# Mutations in a minibinder against a Cro/C1-type HTH protein

The target is a Cro/C1-type HTH DNA-binding domain-containing protein from Bacteroidota.

Target sequence: MTRLGEYLYSKSINQSEIARKTGYSRARINQLCNNEKTRLEAKELYKIFLAIGVNPGEEFNKLYFDVKLSPDTSKKSDSTKNTEGESLA

Starting binder sequence: SNLSRRQRRALVSAAINIILRFMAVNPGDGDEEVEEEPEVNRLMRRALRQLGVSKRDLIRYSIIAATIFVQNGFITRRQARRALRYIRRQL

Predicted structure:
Amino acid sequence: MTRLGEYLYSKSINQSEIARKTGYSRARINQLCNNEKTRLEAKELYKIFLAIGVNPGEEFNKLYFDVKLSPDTSKKSDSTKNTEGESLA
Amino acid sequence: SNLSRRQRRALVSAAINIILRFMAVNPGDGDEEVEEEPEVNRLMRRALRQLGVSKRDLIRYSIIAATIFVQNGFITRRQARRALRYIRRQL
Repeated sequence: MTRLGEYLYSKSINQSEIARKTGYSRARINQLCNNEKTRLEAKELYKIFLAIGVNPGEEFNKLYFDVKLSPDTSKKSDSTKNTEGESLA
Repeated sequence: SNLSRRQRRALVSAAINIILRFMAVNPGDGDEEVEEEPEVNRLMRRALRQLGVSKRDLIRYSIIAATIFVQNGFITRRQARRALRYIRRQL
């Protein structure tokens, strides 16, 4: 079961309900919940969280973010770490 | 930075909301020139007002959130760049 699948299960929300509320197919919802190789896109996650009535930012933060935010002195050279936004700047 | 732990968590959550909303209505990663997204703009203004943070802090945390989204495969690098370009332009 994917992290999304575990999350929805813990909330007692079935896949048929999510498909109905989001407009995604039941097959797609099943993939997102059970197939670890399926990529969950941001648009899908947003619609799923809205469908279950939660704040997407807060809930996503709980599930995927516990970011240790270093002091913002990254102006220093040598900031090539994985979590750096260098490729996005 | 002078941000408390509570402020940082709230700022991360706000940045996530802003990026998610942008991607929901602008899922493409093509060229760009997203002119205006009133709902995204409203979320940014609300975040600044409610958290009492600078525009620079909101941009910084949007970059962090977008990086994590790319790392986890929720968006592509091009989608992230498009979203961050919009955010920088509007702030």

All structures and binding effects here are model predictions, and experiments might show something different.

## Helix 1 near target Asn61 and Tyr46

R9D leaves predicted affinity about the same, and the starting design remains the incumbent. Binder Arg9 forms a salt bridge with target Asp66 and a backbone hydrogen bond to target Asn61. Aspartate still hydrogen-bonds to that asparagine, although binder Val12 loses contact with it. The salt bridge disappears, which suggests it contributes little.

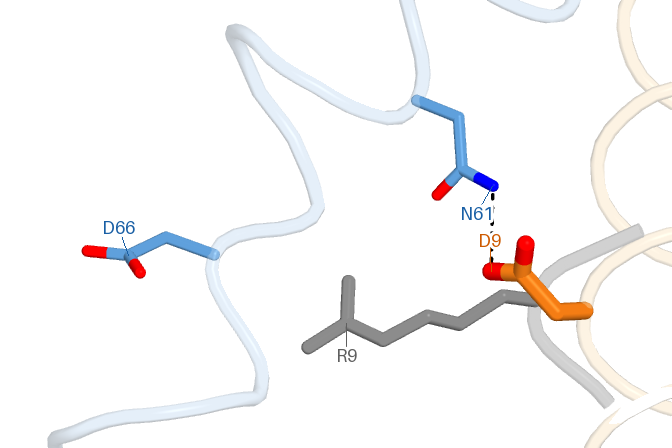
R9D beside target Asn61 and Asp66, with the old side chain in gray, the new one in orange and target residues in blue. In every panel, a dashed line is a polar contact in that particular model; some don't hold up in repeat predictions, and the text doesn't count them.

With L20D/M23E, computed binding goes down sharply. In the incumbent, binder Leu20 rests against target Ala42, Tyr46 and Pro56, and binder Met23 meets the same alanine. The mutant cannot be placed reliably. Burying carboxylates against this largely nonpolar surface is probably costly, though the two mutations are not separated.

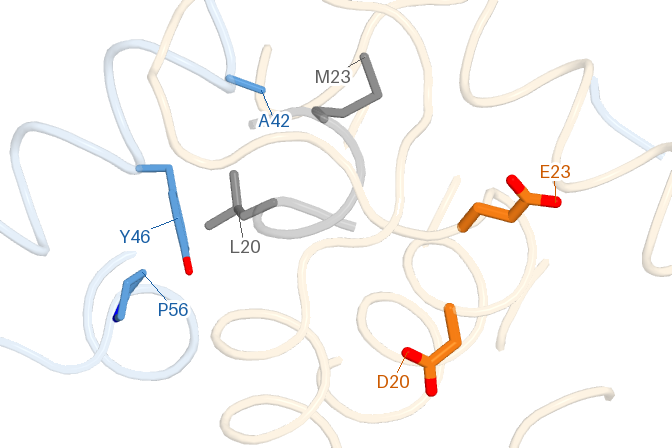
L20D/M23E overlaid on the incumbent's pose, with target Ala42, Tyr46 and Pro56.

## Helix 3 and the following loop

G73N makes little difference to computed binding and is not kept. Gly73, in a binder loop, only grazes target Arg39 and Leu40. Asparagine gives a hydrogen bond to target Arg39, but through the backbone, so the bond need not depend on this side chain.

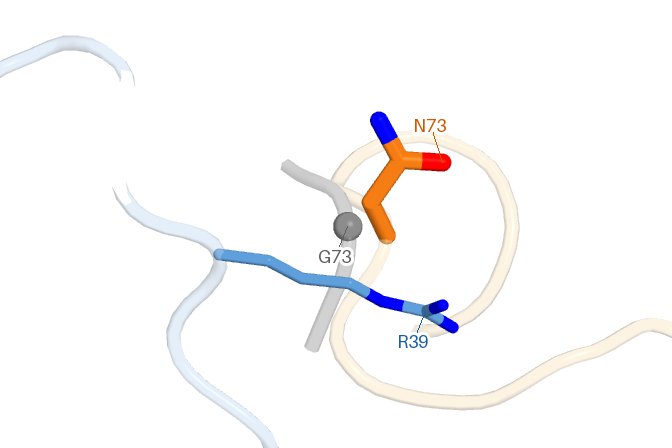
G73N beside target Arg39.

Predicted affinity also holds steady with I63T, and the incumbent stays. Ile63, on binder helix 3, brushes Gly85 and Leu88 near the target's C-terminus. Threonine has no persistent contact and the pose shifts, so those light contacts appear dispensable.

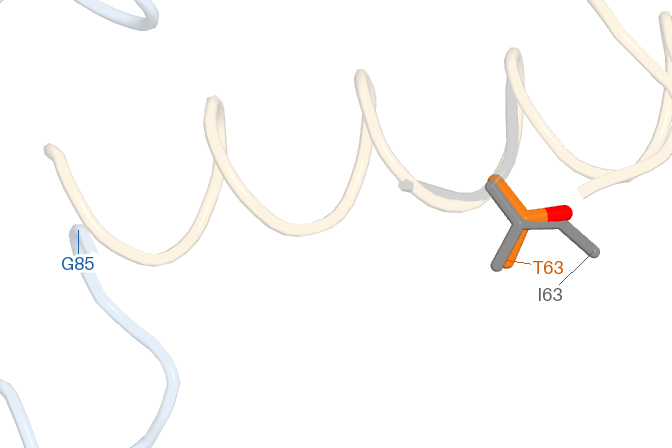
I63T near target Gly85.

## The surface around target Phe60 and Phe65

L20Y/A65I is predicted to destabilize the complex and is dropped. Tyrosine replaces the binder leucine lying against target Ala42, Tyr46 and Pro56, while isoleucine replaces a helix 3 alanine that just reaches target Phe65. Either larger side chain might crowd the interface, but the mutant's placement is too uncertain to tell.

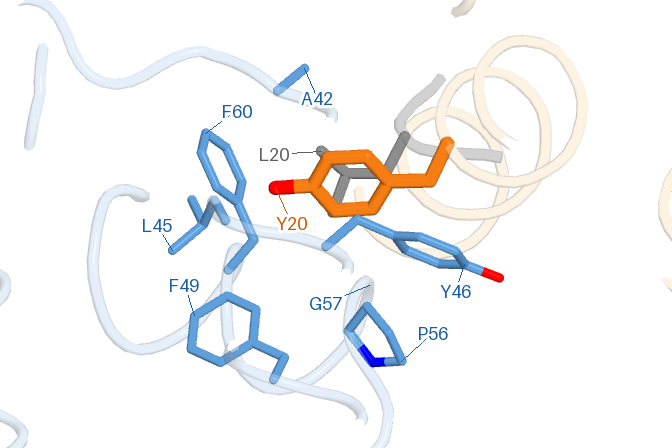
L20Y among target residues including Ala42, Tyr46, Pro56 and Phe60.

With I16F/A66L, predicted affinity rises, and this mutant becomes the incumbent. Phe16, on binder helix 1, meets the same target residues as isoleucine: Gly57, Phe60, Asn61 and Phe65. Leu66, on binder helix 3, finds no lasting partner. Binder Val12 loses contact with target Asn61, and binder Asn17 loses its hydrogen bond to target Asn55. The larger ring plausibly fits the target's two phenylalanines better, although neither mutation is tested alone.

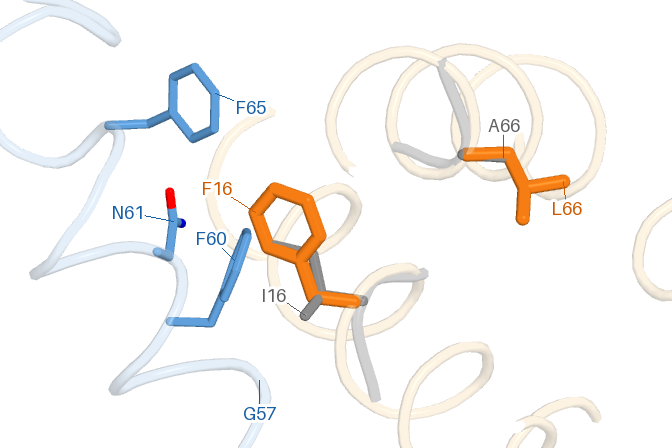
I16F/A66L with target Gly57, Phe60, Asn61 and Phe65, the previous binder overlaid on the new pose.

R5T/F69K sends computed binding far down and is rejected. Binder Arg5, on helix 1, has no consistent contact, whereas binder Phe69, on helix 3, sits against target Phe60. No dependable pose emerges for the mutant. Exchanging an aromatic contact for a charged side chain is the likelier cause, but R5T may contribute.

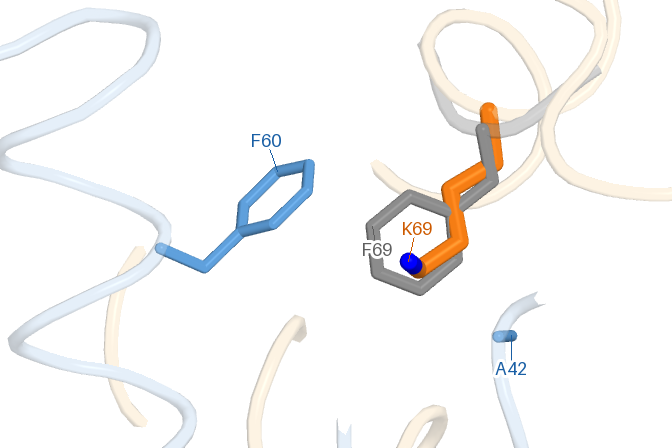
F69K overlaid on the incumbent's pose, with target Ala42 and Phe60.

L20M is predicted to stabilize the complex and is carried forward. Methionine retains leucine's contacts with target Tyr46 and Pro56 and trades target Ala42 for Phe60. A flexible, unbranched, nonpolar chain may follow this surface better, a reading consistent with the losses in the double mutants carrying aspartate or tyrosine here.

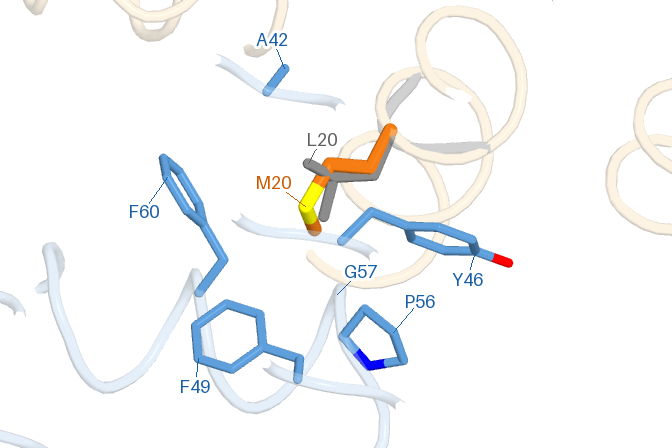
L20M with target Ala42, Tyr46, Pro56 and Phe60, the previous binder overlaid on the new pose.

With V12L, computed binding goes up, giving a new incumbent. Val12, on binder helix 1, makes only marginal contact with target Asn61 at this stage. Leucine lies against target Phe65, probably because its extra carbon extends a nonpolar surface to the ring.

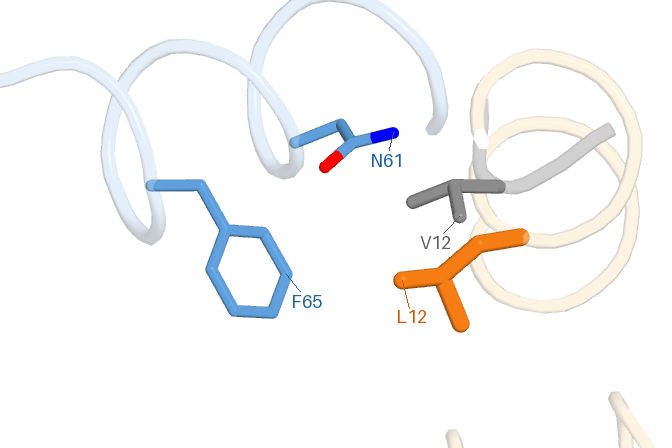
V12L beside target Asn61 and Phe65.

I68A makes predicted affinity fall, so isoleucine stays. Ile68, on binder helix 3, spans target Phe60, Tyr64 and Phe65, and alanine reaches only the last of these. The pose shifts and binder Phe69 gains contact with target Ala42, apparently too little to offset the reduced coverage of the aromatic cluster.

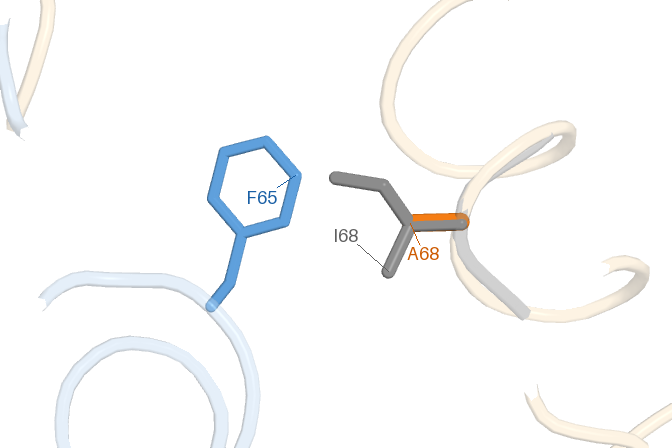
I68A with target Phe65, the previous binder overlaid on the new pose.

## Contacts near target Glu58 and Arg39

S13H is predicted to destabilize the complex and is discarded. Ser13, on binder helix 1, touches target Glu58 and hydrogen-bonds to target Asn61. Histidine preserves both interactions and adds packing against target Gly57 and Asn61. However, binder Arg9 loses its backbone hydrogen bond to that asparagine, and binder Asn17 loses its packing against that glycine. The bulkier ring may gain contacts at its neighbors' expense.

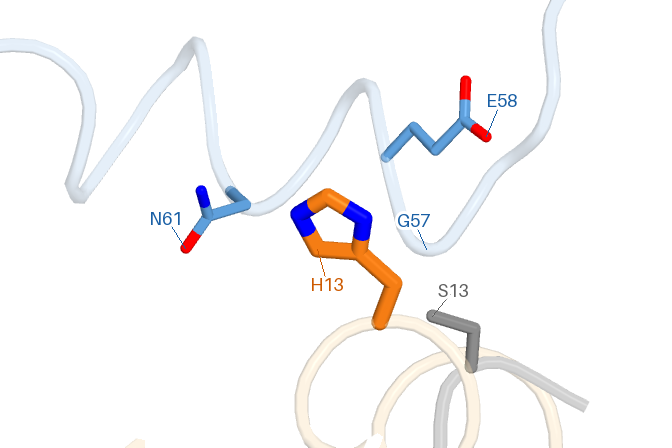
S13H beside target Gly57, Glu58 and Asn61.

G73R leaves computed binding essentially level, and glycine is retained. Like asparagine earlier, arginine forms a backbone hydrogen bond to target Arg39. Similar results from such different residues suggest that side-chain identity matters little at this loop position.

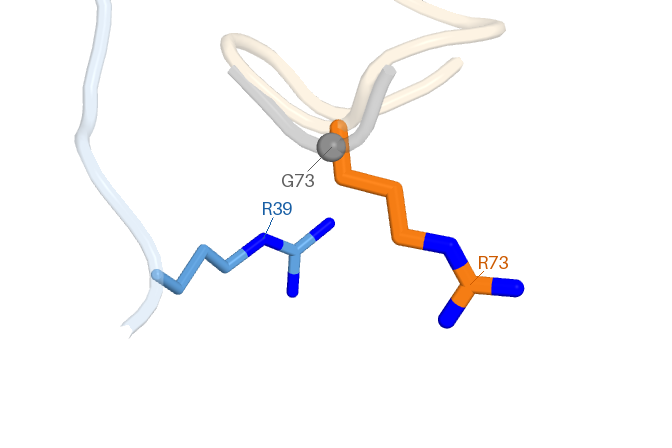
G73R beside target Arg39.

For L66F/F74I, predicted affinity falls steeply, and the incumbent stands. Binder Phe74, in the loop, covers target Leu40, Ala42 and Phe60. Isoleucine keeps the latter two, along with a backbone-to-backbone hydrogen bond to the alanine, but loses the leucine. Binder Leu66 touches target Leu88 in the incumbent, whereas phenylalanine there has no stable contact. The pose shifts, and binder Phe16 and Ile68 both leave target Phe65. The loop's aromatic ring may help seat the binder, though L66F could share responsibility.

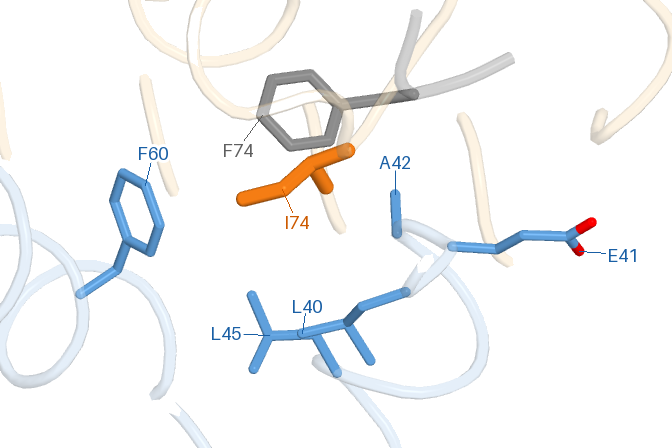
F74I with target Leu40, Glu41, Ala42, Leu45 and Phe60.

## Contacts near target Lys43, Tyr64 and Leu88

M23Q/I68V has little effect on predicted affinity and is not adopted. Binder Gln23 meets target Ala42 as methionine does. Binder Val68 keeps target Phe60 but gives up Tyr64 and Phe65, while binder Ala24 gains contact with target Lys43. Valine may preserve enough nonpolar bulk where alanine does not, although compensation between the mutations is possible.

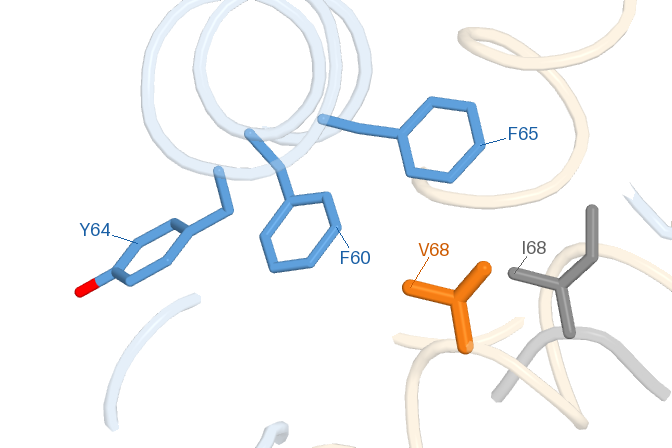
I68V beside target Phe60, Tyr64 and Phe65.

A80W is predicted neither to stabilize nor to destabilize the complex appreciably, so alanine remains. Ala80, on binder helix 4, touches target Leu88, but tryptophan makes no sustained contact despite its size. The pose shifts and binder Ile68 loses target Phe65. The contacts do not explain why these losses are tolerated.

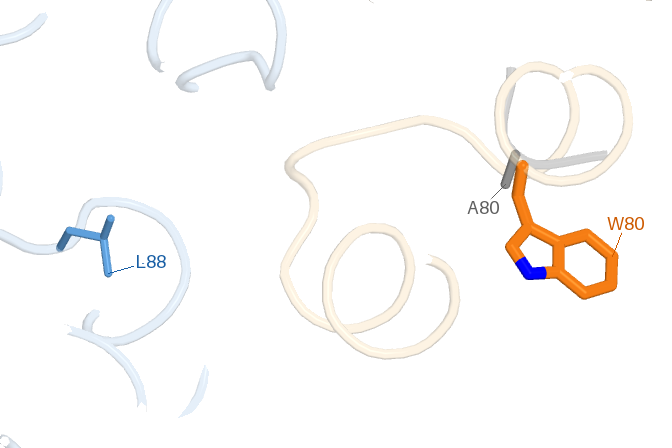
A80W near target Leu88.

With A24V/L43M, computed binding goes up, and both mutations are kept. Ala24, on binder helix 1, touches only target Tyr46, while valine also reaches target Lys43 and Lys47. On binder helix 2, Leu43 has no regular partner, and methionine only skims target Tyr46. As the pose shifts, binder Asn17 regains its hydrogen bond to target Asn55, binder Met23 moves from target Ala42 to Lys43, and binder Phe16 and Ile68 lose target Phe65. Valine plausibly suits the tyrosine ring and the lysines' hydrocarbon stems, but its effect is not isolated.

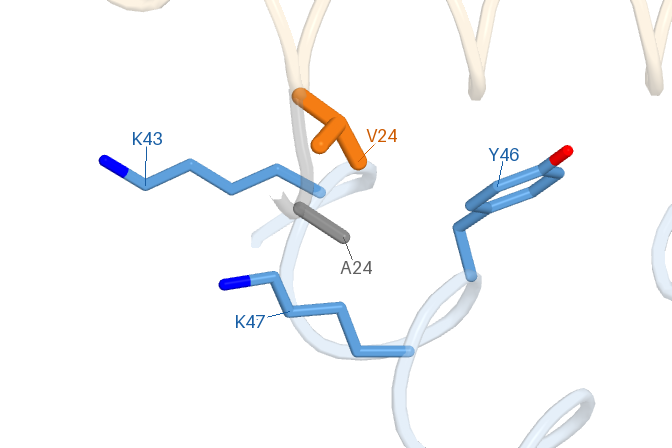
A24V beside target Lys43, Tyr46 and Lys47.

## The whole interface

The best design overall carries V12L/I16F/L20M/A24V/L43M/A66L, and its predicted affinity is far above that of the starting design. Its interface is modelled with confidence.

Final binder sequence: SNLSRRQRRALLSAAFNIIMRFMVVNPGDGDEEVEEEPEVNRMMRRALRQLGVSKRDLIRYSIIALTIFVQNGFITRRQARRALRYIRRQL

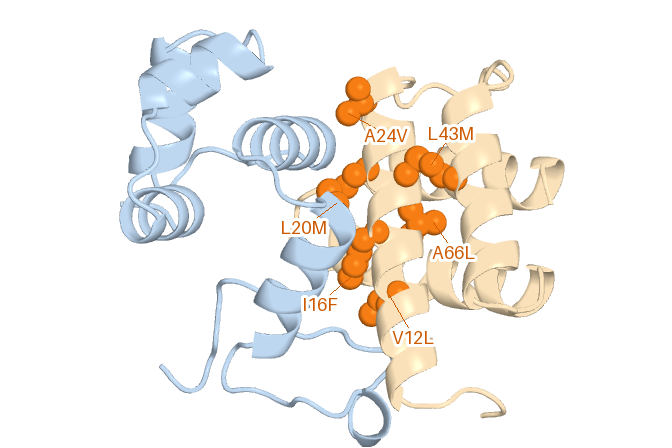
The final complex, with the target in pale blue, the binder in pale orange and side chains that differ from the start as orange spheres.

The predictions favor a nonpolar stripe along binder helix 1: leucine at 12 for target Phe65, phenylalanine at 16 for target Gly57, Phe60 and Asn61, methionine at 20 for target Tyr46 and Pro56, and valine at 24 for target Lys43, Tyr46 and Lys47. Support for positions 16 and 24 comes only from paired mutations. Alongside this stripe, the binder's small Ser13 hydrogen-bonds to target Asn61, and its Asn17 to target Asn55 and the Gly57 backbone.

They also favor nonpolar bulk around target Phe60, supplied by a branched aliphatic residue at binder position 68 and, on evidence from double mutants, phenylalanines at 69 and 74. Binder positions 9, 63, 73 and 80 tolerate the substitutions tried. The predictions argue against histidine at 13 and alanine at 68 and, less certainly, against charge at 20 or 69, tyrosine at 20 and loss of the ring at 74.